How can a small helical protein fit a surface where greasy aromatic side chains lie among charges of both signs? That is the problem posed by this site on a tetratricopeptide repeat protein from Pontibacillus. Every structure and outcome here is computed, and none rests on a binding measurement.

The target sequence is: MKQEMDQLHSSEDFHKKMAVDLFNYVWTFLDLEDRTSVQEQTMIHAAHASRYHWEQVGSPINKVRGDWQLARVYSVSGRSEPAIYHARVCLDLCLDEEIGDFDLAFAYEAMARAYKLAGQTEKKEEYKELALKACEEIKNEPDRRIVMEDLASL

The starting design, an 87-residue minibinder, is: MSLEEMSYEELNKELKKIAKQIKEILEEMEKNKKSEDAEKYVKKAKELIDAFLDVSEVMYEKGYPISEQDKEVARYLVWYLKIEYED

Residues belong to the binder unless introduced as the target's. Each step alters the current lead, the best design so far.

## Step 1: K71I and K82N

In helix 3, K71 rests against target E149, while K82 touches target R65 and F102 and forms a salt bridge with target D143. These replacements seem strongly unfavorable to predicted binding, so the starting design stays. I71 hardly reaches the target, and N82 reduces the bridge to a hydrogen bond. Losing positive charge beside these acids probably hurts.

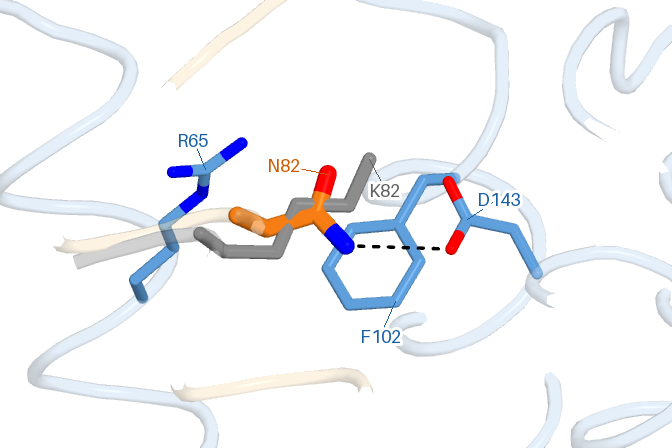
K82N is shown with the old side chain gray, the new one orange, and target R65, F102 and D143 blue. These views use one predicted model apiece and draw its polar contacts as dashes; only those that persist from model to model count as bonds in the text.

## Step 2: E57Q and W79N

E57, in helix 2, pairs with target R145. W79, in helix 3, nestles among target F23, W27, R65, W68, F102 and F106. The replacements are predicted to render the binder far less potent than the current lead. Q57 loses the salt bridge, and N79 retains only target F23 and W27, probably leaving the aromatic pocket underfilled.

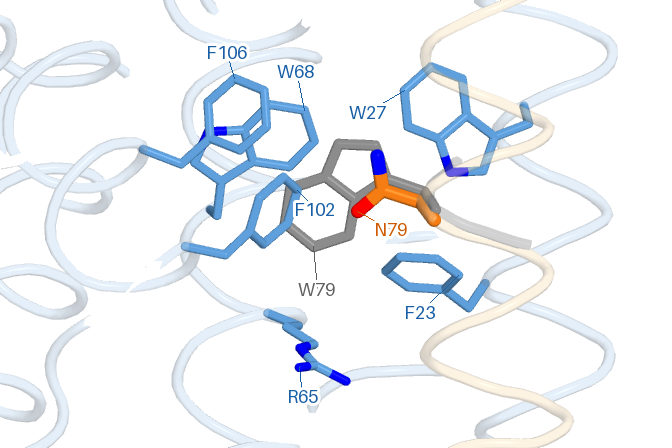
W79N is shown among target F23, W27, W68, F102 and F106.

## Step 3: R75F and W79L

R75, in helix 3, lies against target W27 and pairs with target D150; W79 fills the aromatic pocket. Carrying both replacements, the modelled binder underperforms the current lead. F75 reaches target W68, F106 and I146 but forfeits the salt bridge, while L79 misses target R65 and F106. The new hydrophobic contacts apparently cannot compensate.

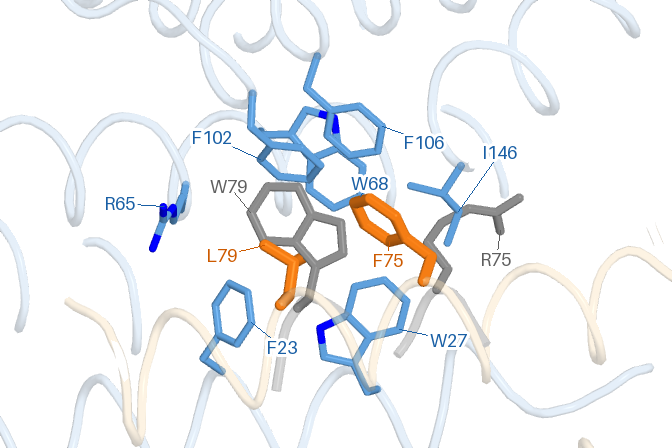
W79L and R75F appear with target F23, W27, W68, F106 and I146.

## Step 4: Y60F and V78S

Y60, in helix 2, grazes target A152, and V78, in helix 3, sits against target F102 and I146. Predicted affinity trails that of the current lead. F60 settles onto target A152, but S78 loses target F102. A small hydroxyl group probably suits this nonpolar patch poorly.

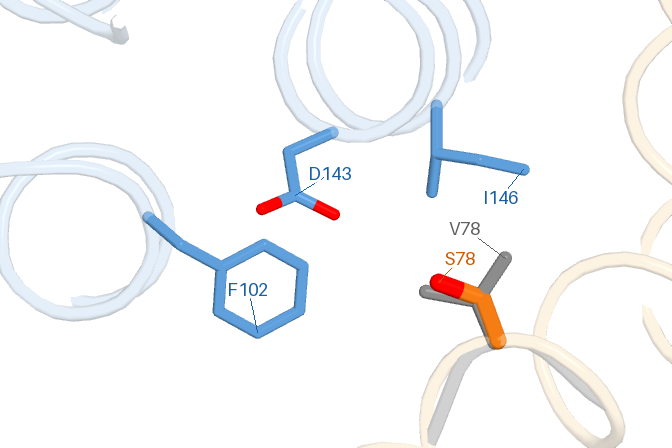
V78S is shown beside target F102, D143 and I146.

## Step 5: L53K and K71Y

L53, in helix 2, covers target R145 and I146, while K71 meets target E149. Placed in the current lead, the pair appears highly unfavorable to computed binding. Y71 keeps its contact, but K53 leaves target I146 and pairs with target E141. The salt bridges of D54 and E72 disappear, suggesting a wider disturbance.

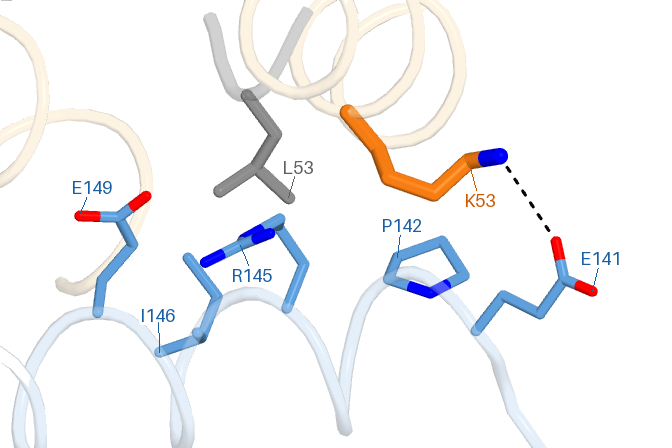
L53K appears with target E141, P142, R145 and I146.

## Step 6: S56N and E72F

S56, in helix 2, hydrogen-bonds to target E149, and E72, in helix 3, pairs with target R72. The replacements are expected to leave the binder less potent than the current lead. N56 preserves the bond, whereas F72 only brushes target L30 and D31. The lost charge pair is a plausible cause.

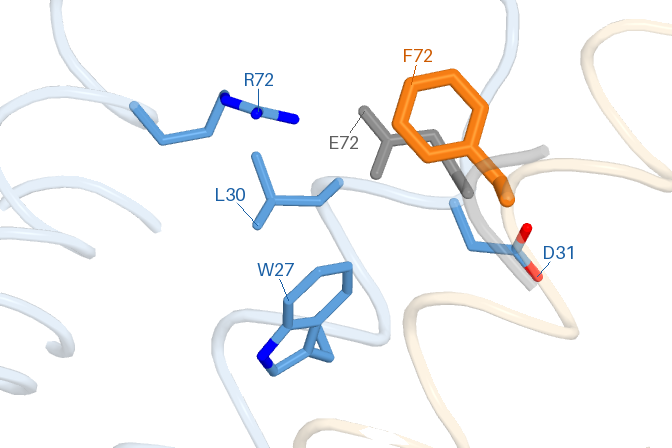
E72F is shown near target W27, L30, D31 and R72.

## Step 7: L53M and K71R

L53 lies on target R145 and I146, and K71 on target E149. This variant falls short of the current lead in predicted binding. Yet M53 keeps leucine's partners and adds target E149, with which R71 forms a salt bridge and a backbone hydrogen bond. The contacts do not explain the result.

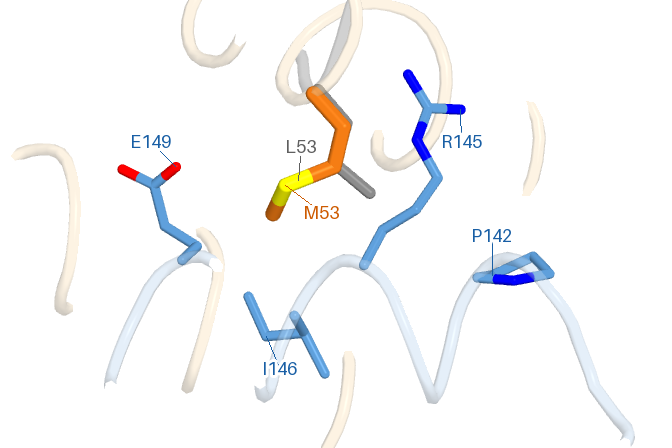
L53M appears beside target P142, R145, I146 and E149.

## Step 8: V42I and K71R

V42, in helix 2, has no lasting target contact; K71 leans on target E149. Computed affinity exceeds that of the current lead, and both replacements are carried forward. I42 stays off the interface, while R71 pairs with target D150. Arginine's reach may help, but K71R also features in step 7's decline, so the accompanying replacement seems to matter.

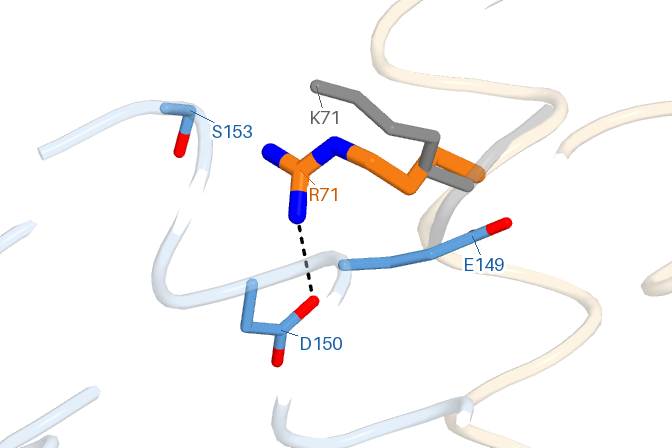
K71R is shown with target E149, D150 and S153.

## Step 9: L53V and Y76F

L53 now touches target P142, R145 and I146. Y76, in helix 3, rests on target W27 and T28 and hydrogen-bonds to the backbone of target N24. In the new lead, these replacements seem unfavorable to modelled binding. V53 keeps its neighbors, while F76 loses the bond and target T28, so the missing hydroxyl may contribute.

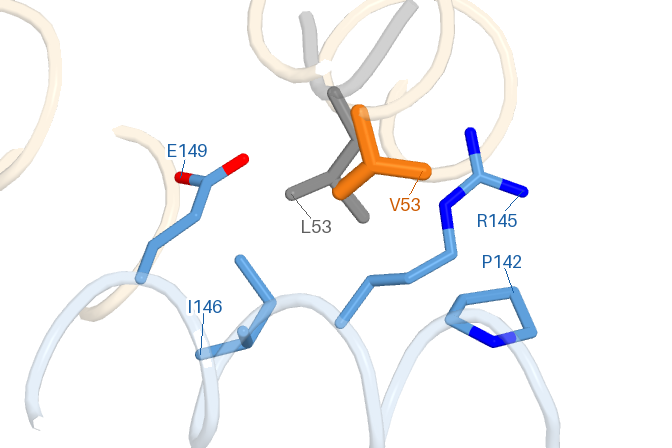
L53V appears near target P142, R145, I146 and E149.

## Step 10: S56Y and V78I

S56 bonds to target E149, and V78 contacts target F102 and I146. The pair is predicted to make the binder much less potent than the current lead. Both new residues keep these contacts, and I78 adds target P142. However, L53 leaves target R145 and I146, and D54 loses its salt bridge. Extra bulk may displace helix 2.

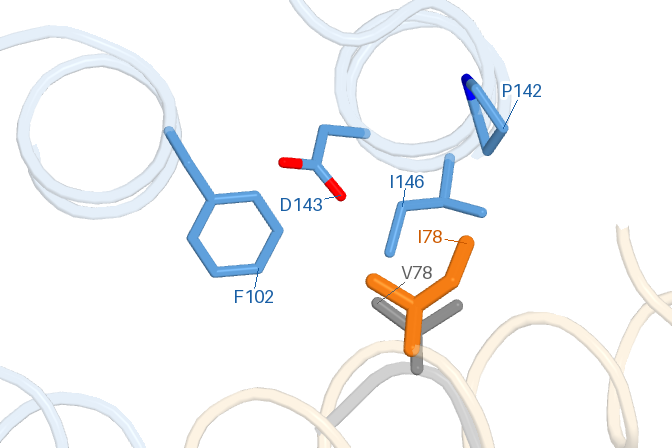
V78I is shown among target F102, P142, D143 and I146.

## Step 11: A74F and E84T

In helix 3, A74 makes no persistent contact, while E84 touches target V20, hydrogen-bonds to target N24 and lies near the like-charged target D21. The modelled variant outperforms the current lead, and both replacements are kept. F74 reaches target I146 and E149, and T84 keeps the hydrogen bond without the charge. Added packing, reduced repulsion or both could be responsible.

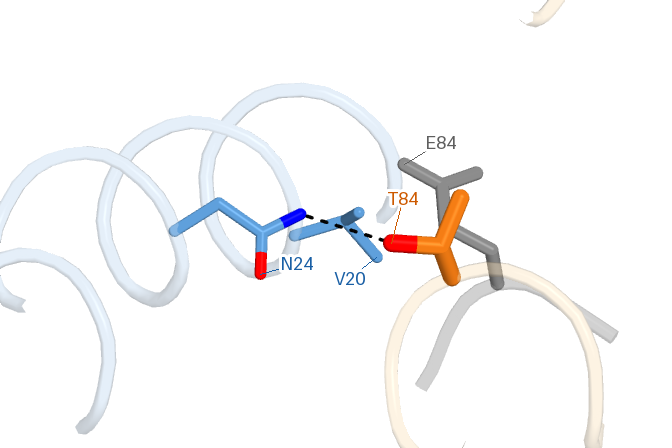
E84T appears beside target V20 and N24.

## Step 12: A38I and F52Y

In helix 2, A38 lies off the interface and F52 skims target E149. Expected affinity roughly equals that of the current lead, which is retained. Neither new side chain engages the target any further, which may explain the tie.

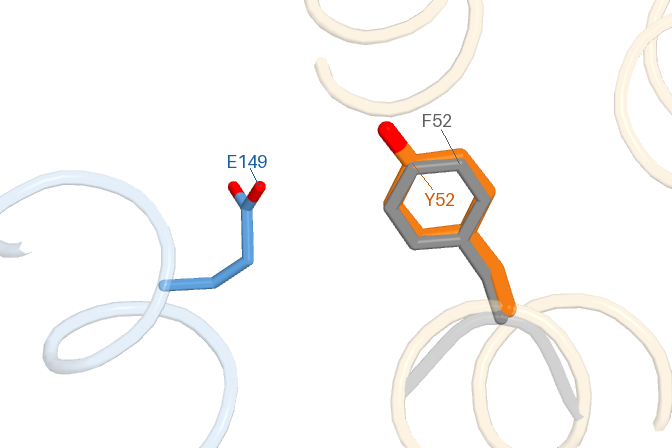
F52Y is shown with target E149.

## Step 13: F74Y and R75K

F74 covers target I146 and E149, while R75 touches target W27 and pairs with target D150. These replacements appear unfavorable to the current lead's predicted binding. K75 keeps the bridge, but Y74 trades target E149 for target P142. I49 and L53 lose target I146, and D50 loses its salt bridge, suggesting that helix 2 shifts.

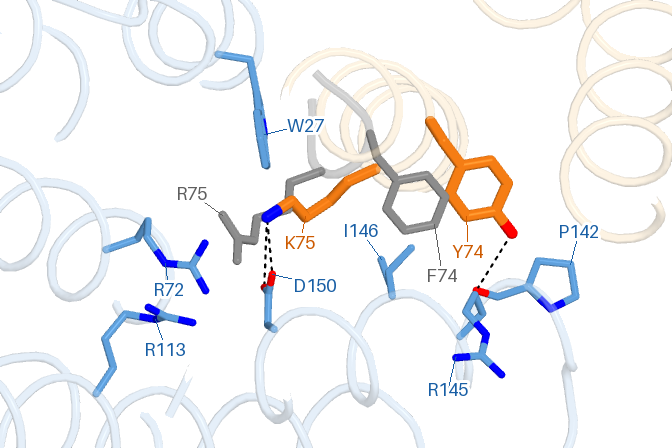
R75K and F74Y appear with target W27, P142, I146 and D150.

## Step 14: L53V and I83V

L53 now contacts target R145, I146 and E149, and I83, in helix 3, meets target F23, W54 and R65. The pair is computed to leave the binder less potent than the current lead. V53 reaches only target P142, and V83 only target V20 and F23. The bridges from D50 and D54 to target R145 vanish, perhaps because shorter side chains seat the binder differently.

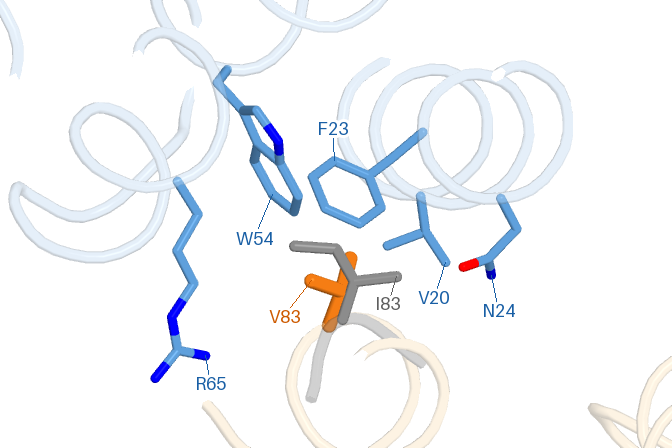
I83V is shown among target V20, F23, W54 and R65.

## Step 15: L53Q and W79I

L53 rests on target R145, I146 and E149, and W79 occupies the aromatic pocket. This binder greatly underperforms the current lead in predicted binding. Q53 touches only target P142, I79 misses target R65 and F106, and D50 and D54 again lose their bridges. Both hydrophobic footholds are probably weakened.

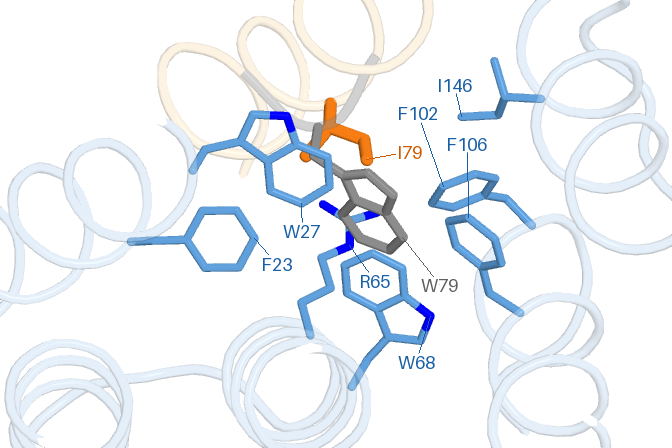
W79I appears among target F23, W27, R65, W68 and F106.

## Step 16: R71Q and E72D

R71 now pairs with target E149, bonds to its backbone and touches target S153; E72 pairs with target R72. Modelled affinity is about level with that of the current lead, which stays. Q71 hydrogen-bonds to target E149, while D72 and E68 lose their bridges to target R72. These charge pairs may be dispensable, so step 6 may reflect the added phenylalanine or S56N instead.

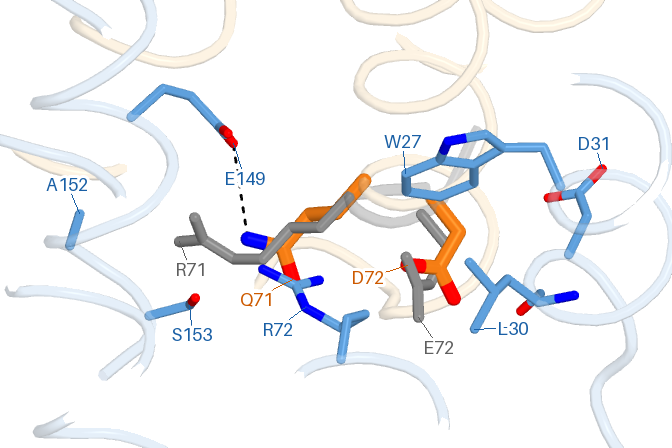
E72D and R71Q are shown with target D31, R72, E149 and S153.

## Step 17: E57P and K82F

E57 pairs with target R145, and K82 with target D143. The replacements seem unfavorable to computed binding, and the current lead stands. P57 loses contact, while F82 still touches target F102 but cannot form the bridge. Lost charge pairs, or proline straining helix 2, could account for this.

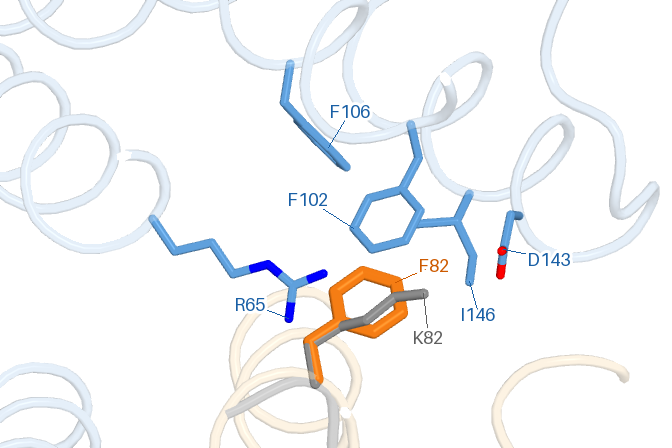
K82F appears beside target R65, F102 and D143.

## What the predictions favor

The best design overall carries V42I, K71R, A74F and E84T and is predicted to bind better than the start, through a confidently modelled interface.

Its sequence is: MSLEEMSYEELNKELKKIAKQIKEILEEMEKNKKSEDAEKYIKKAKELIDAFLDVSEVMYEKGYPISEQDREVFRYLVWYLKITYED

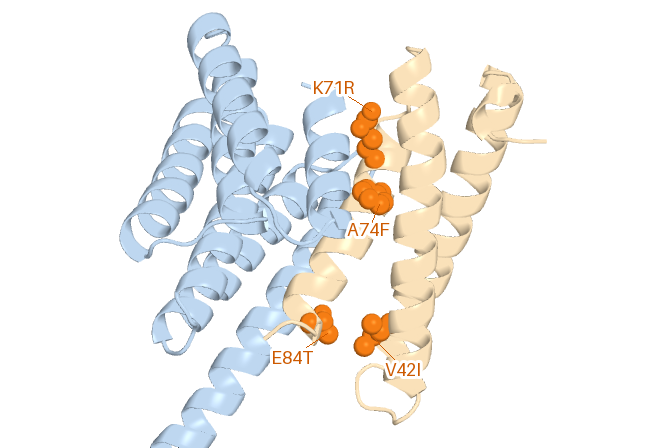
The final complex shows the target in pale blue and the binder in pale orange, with side chains that differ from the start as orange spheres.

Because replacements come in pairs, lessons about single positions are inferences. The predictions favor a hydrophobic face on helix 3: tryptophan at 79 in the aromatic pocket, valine at 78, isoleucine at 83 and phenylalanine at 74. On helix 2 they favor leucine at 53 against target I146, with a small serine at 56.

Around that face, they favor complementary polar groups: acids at 50, 54 and 57 around target R145, arginines at 71 and 75 near target E149 and D150, and lysine at 82 for target D143. Tyrosine appears to suit 76, and neutral threonine 84, while 71 and 72 tolerate some polar variation. The predictions argue against shrinking W79, putting polar groups at 53 or 78, enlarging 56 and 78 together, or removing the charge at 82.